The target is a bacterial N-acetyltransferase: MDKPFIHESSYVDEGAEIGEGTKIWHFTHIMSGAKIGKKCSIGQNVNIAGRAVVGNGVKIQNNVSLYDDVILEDDVFCGPSCVFTNVINPRAFIERKHEYKKTIVKKGASIGANATIVCGVTIGEYALIGAGSVVTKDVPPYALVYGNPAQVHGKVNESGEKE

The starting minibinder has this sequence: GILEQIAATFRRIDAAMAEWRFVYFSDNTGLTKDQRVARAKALNEETDALEDLLVVLEKEKIELENQ

Co-folded model of the target and the binder:
Amino acid sequence: MDKPFIHESSYVDEGAEIGEGTKIWHFTHIMSGAKIGKKCSIGQNVNIAGRAVVGNGVKIQNNVSLYDDVILEDDVFCGPSCVFTNVINPRAFIERKHEYKKTIVKKGASIGANATIVCGVTIGEYALIGAGSVVTKDVPPYALVYGNPAQVHGKVNESGEKE
Amino acid sequence: GILEQIAATFRRIDAAMAEWRFVYFSDNTGLTKDQRVARAKALNEETDALEDLLVVLEKEKIELENQ
Repeated sequence: MDKPFIHESSYVDEGAEIGEGTKIWHFTHIMSGAKIGKKCSIGQNVNIAGRAVVGNGVKIQNNVSLYDDVILEDDVFCGPSCVFTNVINPRAFIERKHEYKKTIVKKGASIGANATIVCGVTIGEYALIGAGSVVTKDVPPYALVYGNPAQVHGKVNESGEKE
Repeated sequence: GILEQIAATFRRIDAAMAEWRFVYFSDNTGLTKDQRVARAKALNEETDALEDLLVVLEKEKIELENQ
């Protein structure tokens, strides 16, 4: 039986969809409306908002929040403590939830630990984002990018090896 | 006991992930490109298997707590 495994310390709201074989670890909250595919590994202290979409075979490491309108396609890897922003010009005293920008991480892309993905970008398939990078622009498929702001430094193959 | 088995399994995962990061991101592994790919794949498969084991152990823990 390949029912999702949900650790007892995690909360899955009614209305969330979670595919078979997915594992959800400690202290994680999956909000109503979230769609998570099959055979994912969702780490500890993860937040997945109701308009977030996660494909199949995705690995989300500890301390990652997926806000509304973040889309992770199949086989994406999110390194620990990587950050997705949702609004370019936030103010505590101004509601801007209607201004969220869609962020798409395409199939097979990997986001390094502690990297920041500024909202509204597309990360191309099999791109590799170096740890600690700040991505402010779309990333081409198979690109190796790093730095702040992140710049293209090369290409990688599907296994993440430099070409 | 069950708590010790869970902790040991997490330690095995931590060790495998540390080696995976070394193999995948280190400049000086002494490995060829093909060897790095093969080793990284093996380590990923090992961590996947250990997570499956953790699911079994966590379910057993819950059953014991409900007795």

All structures and binding effects here are computed predictions, and experiments might show something different.

The first candidate carries E58R, in the binder's second helix, and is computed to be unfavorable. The mutation reverses a charge, but neither version can be placed reliably on the target, so contacts cannot explain the result. The starting design remains the parent sequence, the best so far and the basis for the next candidate.

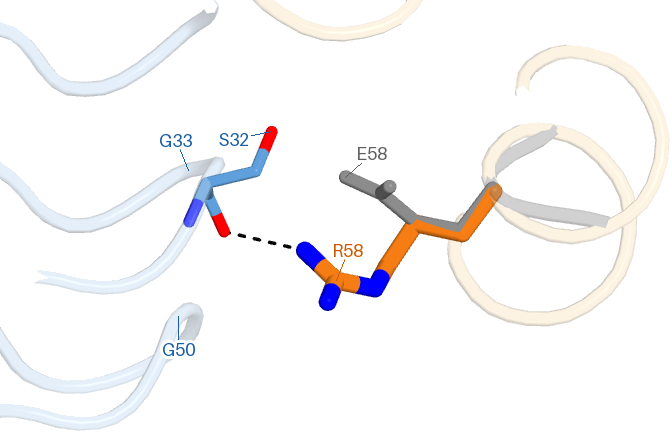
E58R is shown near target S32, G33 and G50 (blue), with the old binder laid onto the new pose, the old side chain gray and the new one orange. Throughout, dashed lines are the polar contacts of just the one model drawn; the text counts only contacts that most of the models share.

E51V, in the same helix, is computed to be unfavorable. Valine removes a charge and generally suits helices less well than glutamate, though without a dependable pose for either version the cause stays open.

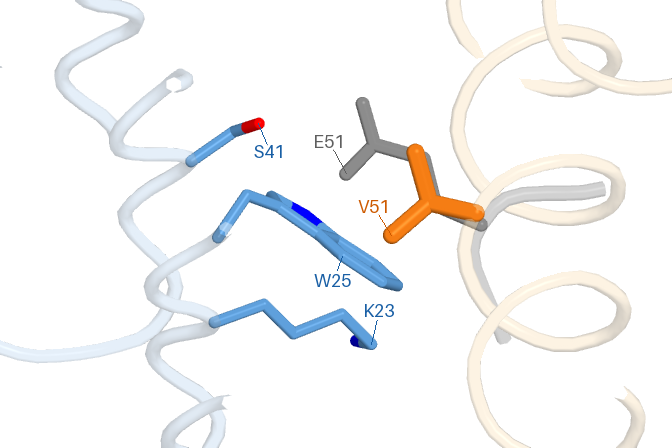
E51V is shown with target K23, W25 and S41.

One turn along, V55Y is also computed to be unfavorable. A compact hydrophobic side chain becomes a large aromatic one, but the binder's placement is too uncertain, before and after, to blame a particular contact.

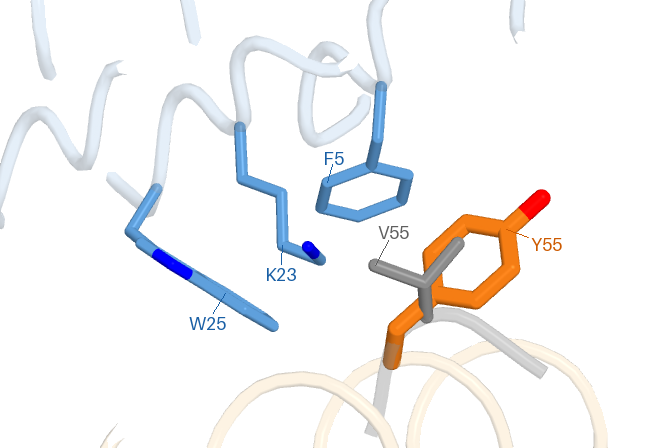
V55Y appears beside target F5, K23 and W25.

N44D, also in the second helix, is computed to be neutral. It adds a negative charge with little change in shape, and the pose remains unresolved. The parent sequence is kept.

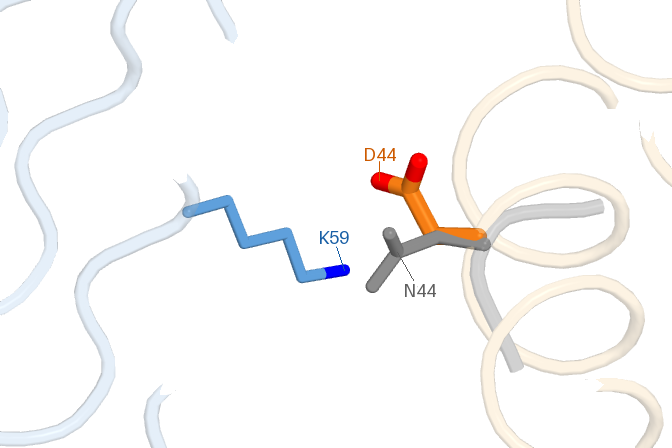
N44D is drawn with target K59.

In the first helix, Y24H is computed to be favorable. The binder now has a well-defined pose, in which its H24 hydrogen-bonds to target S110. The smaller ring plausibly brings a polar group to the serine at a distance that tyrosine cannot manage. Y24H joins the parent sequence.

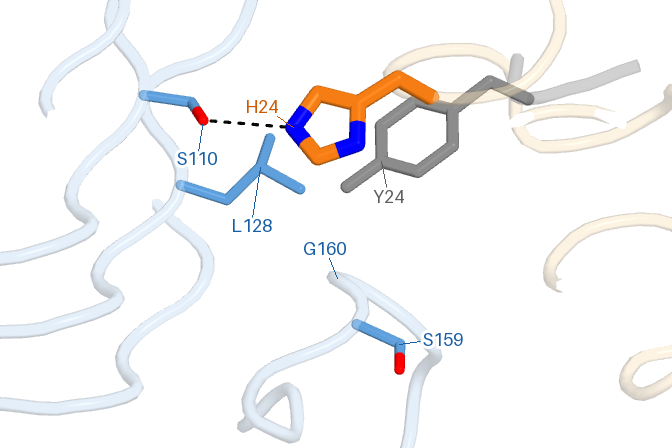
Y24H is shown with target S110, L128, S159 and G160.

The candidate with F10Y, in the first helix, is computed to be unfavorable. Binder F10 rests against target H26, whereas the tyrosine version has no reliable placement. Only a hydroxyl separates the two, which suggests that this spot tolerates extra polarity or length poorly.

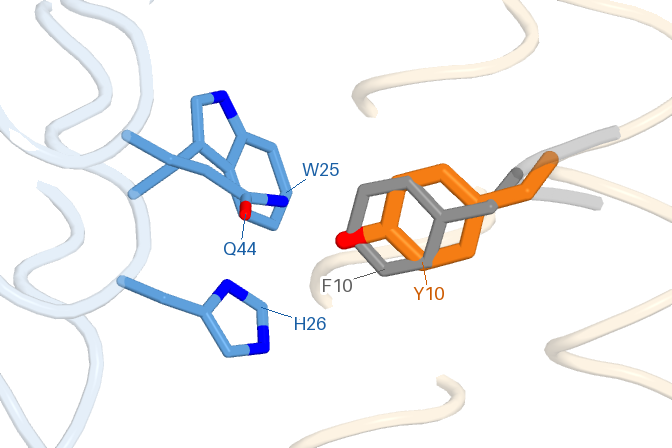
F10Y appears with target W25, H26 and Q44.

Near the start of the second helix, K33H is computed to be unfavorable. Binder K33 lies against target E161 and hydrogen-bonds to the backbone of target K162; with histidine, the pose becomes uncertain. A shorter, mostly uncharged side chain is probably a poor substitute beside that glutamate.

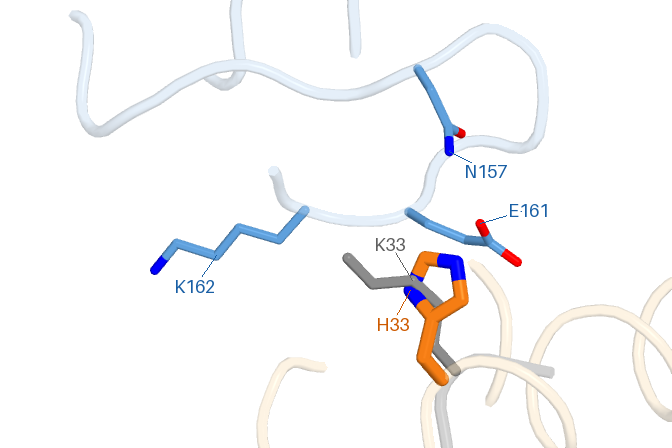
K33H is drawn with target N157, E161 and K162.

At the other end of that helix, E65G is computed to make little difference and is not retained. Binder E65 sits near target E8, another negative charge, while glycine makes no lasting contact. Either the repulsion is minor, or relieving it is offset by glycine's low helix propensity.

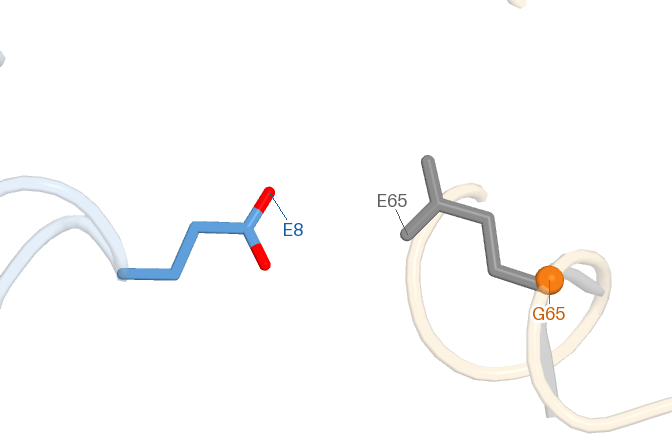
E65G is shown with target E8.

R21L, in the first helix, is computed to be neutral. Binder R21 hydrogen-bonds to target Q61 and lies against target F77 and P80. Leucine keeps the nonpolar contacts and gives up the hydrogen bond, while binder M17 and V37 gain contacts with target Q61 and S159, respectively. These changes may balance out, and the parent sequence keeps arginine.

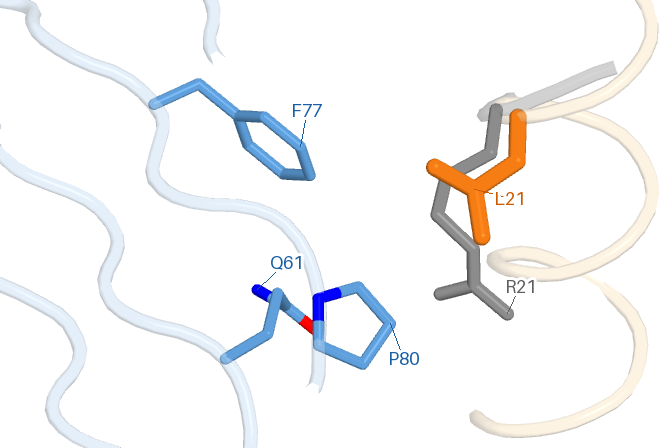
R21L appears beside target Q61, F77 and P80.

The second-helix mutation R36K is computed to be unfavorable. Both side chains touch target E161 and form a salt bridge with it, so the contacts do not account for the difference. Conserving a charge does not guarantee an equivalent design.

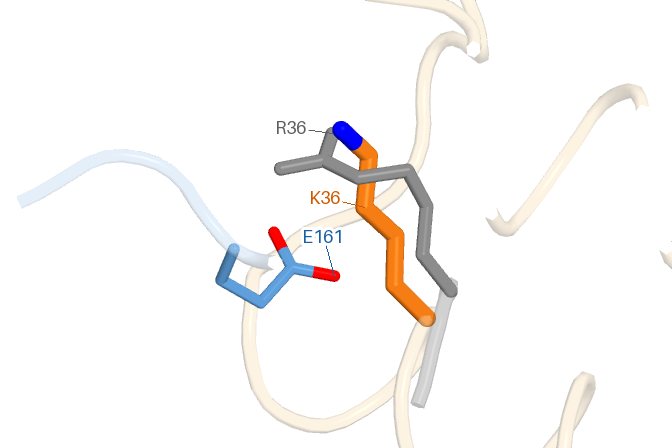
R36K is drawn with target E161.

Back in the first helix, H24W is computed to be strongly unfavorable. The parent sequence's pose, with its hydrogen bond from binder H24 to target S110, gives way to an uncertain one. Tyrosine and tryptophan both fare worse than histidine, suggesting that the site suits a small polar ring better than a bulky one.

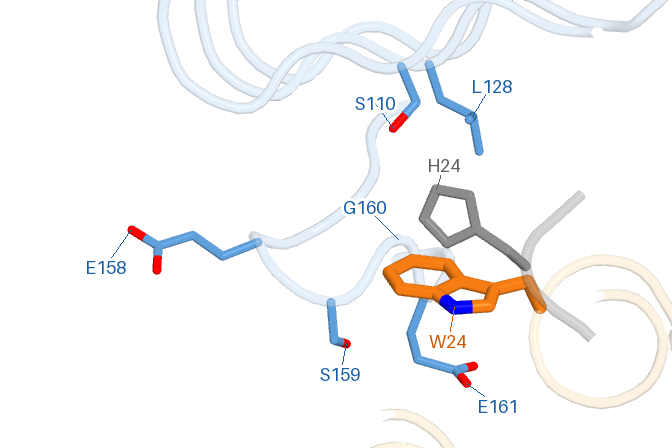
H24W is shown with target S110, L128 and E158 through E161.

A40K, in the second helix, is computed to be strongly favorable. Alanine has no persistent contact with the target, but lysine reaches a salt bridge with target E161 and a hydrogen bond to the backbone of target S159. Elsewhere, binder E51 gains a hydrogen bond to target W25, and binder N44 loses one to target K59. The likely benefit is a long, positive side chain that secures this target loop at two points. A40K is carried forward with Y24H.

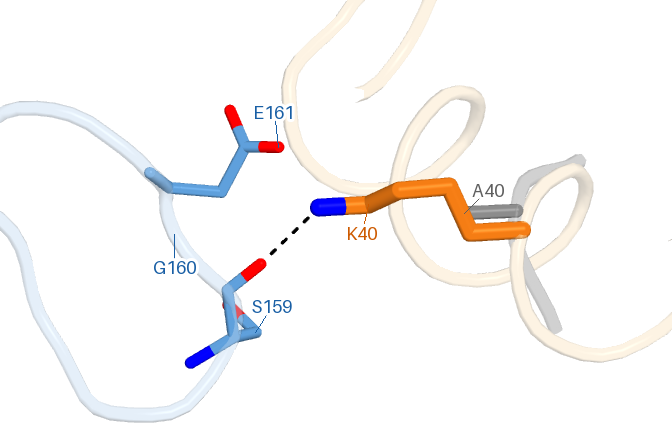
A40K appears with target S159, G160 and E161.

For R21N, in the first helix, the effect is computed to be strongly unfavorable. Where arginine engages target Q61, F77 and P80, asparagine only grazes F77. Target W25 also loses its contact with binder F10 and its hydrogen bond with binder E51. Since leucine was tolerated in an earlier parent sequence, position 21 seems to need enough nonpolar surface to cover F77 and P80 more than it needs a charge.

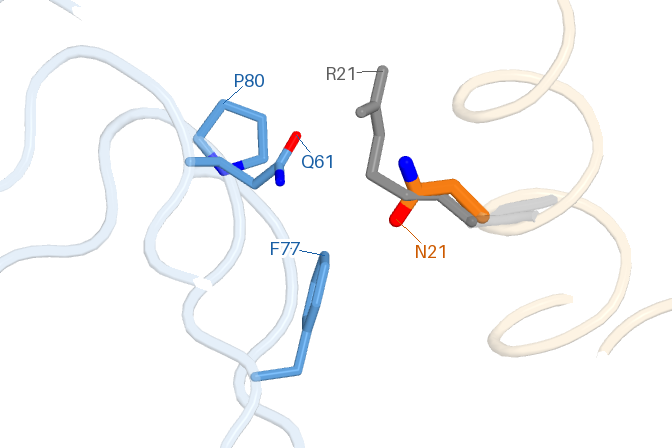
R21N is drawn with target Q61, F77 and P80.

In the second helix, E51L is computed to be strongly unfavorable. Binder E51 nestles against target K23 and W25 and hydrogen-bonds to target W25 and S41, while the leucine candidate cannot be placed with confidence. Leucine is unable to form those bonds, which may matter for holding this particular parent sequence in position.

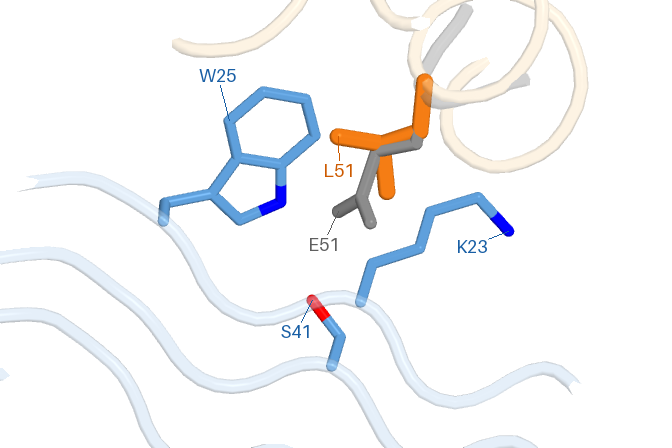
E51L is shown with target K23, W25 and S41.

F25P, at the end of the first helix, is computed to be highly unfavorable. Binder F25 covers a broad patch made of target F77, S110, I111, G112 and L128, and proline keeps no stable contact. Binder F10 also loses target W25 and H26, and binder M17 loses target F77. Proline both removes the aromatic ring and lacks the backbone NH used in helical hydrogen bonding, so lost packing and a distorted helix may each contribute.

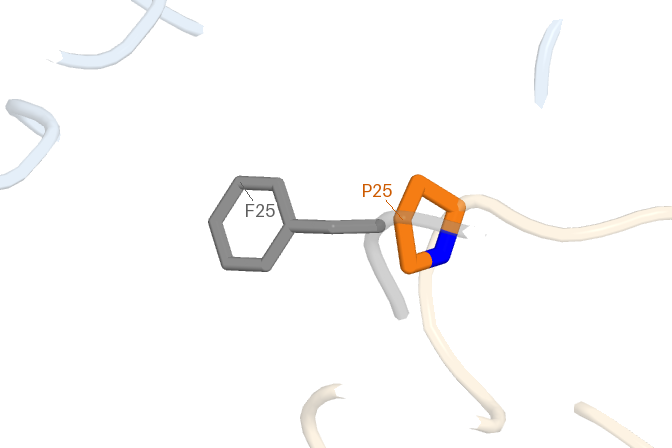
F25P is shown with the old binder laid onto the new pose and no target residue near enough to draw.

The candidate with L54A, in the second helix, is computed to be favorable. Leucine and alanine both touch target W25, so the contacts alone do not explain the gain. Perhaps the smaller, helix-friendly alanine leaves the tryptophan more room. The parent sequence now holds Y24H, A40K and L54A.

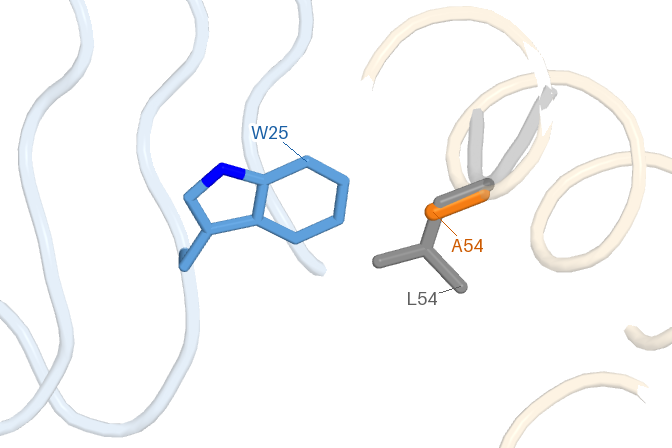
L54A appears beside target W25.

K33R, early in the second helix, is computed to be neutral and is not adopted. In this parent sequence binder K33 simply lies against target E161; arginine does the same and adds a hydrogen bond to the backbone of target K162, with no evident benefit. Together with the histidine result, this suggests that either long, positive side chain serves here.

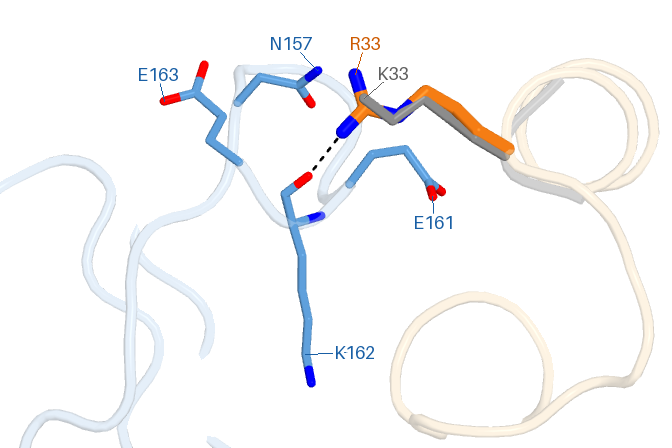
K33R is drawn with target N157, E161, K162 and E163.

E51L, now made in the parent sequence containing A54, is computed to be neutral. Leucine keeps the packing against target K23 and W25 without glutamate's hydrogen bonds. Binder N44 gains a hydrogen bond to target K59 as binder D48 loses its salt bridge there, and binder M17 loses contact with target F77. The same mutation was very costly with L54 present, so its effect depends on the neighboring helical turn, possibly because a better fit around W25 makes the hydrogen bonds dispensable. Glutamate is retained.

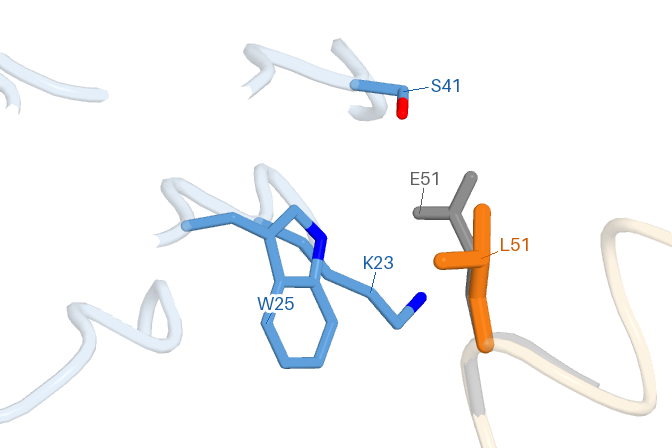
E51L is shown beside target K23, W25 and S41.

At the same position, E51W is computed to be strongly unfavorable. Tryptophan touches target K23, W25 and S41 but makes neither of glutamate's hydrogen bonds. The changes at binder N44, D48 and M17 match those seen with the tolerated leucine, so they are unlikely to explain the penalty by themselves. The bulk of the ring is a more plausible cause.

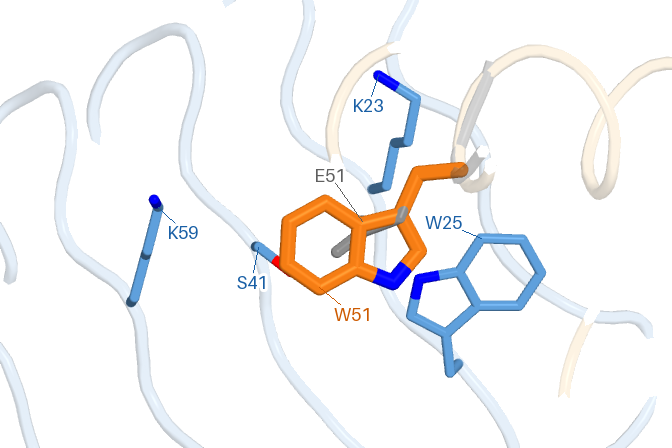
E51W appears with target K23, W25, S41 and K59.

The best design of the series combines Y24H, A40K and L54A, has a confidently predicted interface, and is computed to be far more favorable than the start: GILEQIAATFRRIDAAMAEWRFVHFSDNTGLTKDQRVARKKALNEETDALEDLAVVLEKEKIELENQ

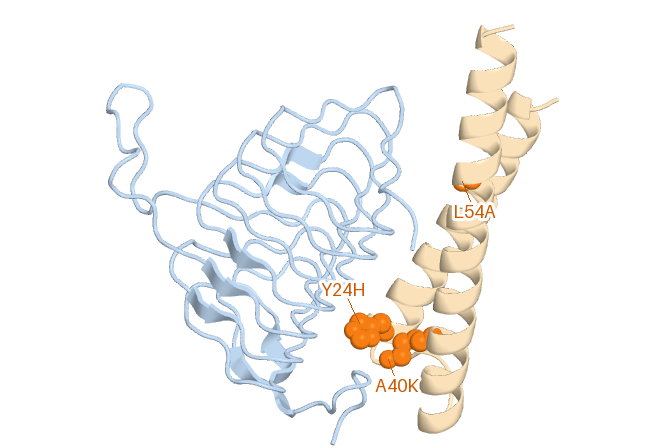
The whole final complex is shown with the target pale blue, the binder pale orange and the side chains of Y24H, A40K and L54A as orange spheres.

The predictions favor a binder whose two helices meet the target's loops with a mix of packing and well-placed polar groups. On the first helix, this means phenylalanine at position 10 against target W25 and H26, and another at 25 on the patch around target F77 and L128. Position 24 does best with histidine, hydrogen-bonded to target S110, and position 21 with a side chain such as arginine or leucine that covers target F77 and P80.

On the second helix, the predictions favor long, positive side chains around target E161: lysine or arginine at 33, arginine at 36 and lysine at 40. Beside target W25 they favor a small alanine at 54 and glutamate at 51, where leucine is tolerated only with A54 present. Binder D48, D52 and K61 form modelled salt bridges with target K59, K23 and E8, respectively, though no candidate mutates them. The changes to avoid in the binder are bulky rings at 24 and 51, tyrosine at 10, a short polar residue at 21, proline at 25, histidine at 33 and lysine at 36.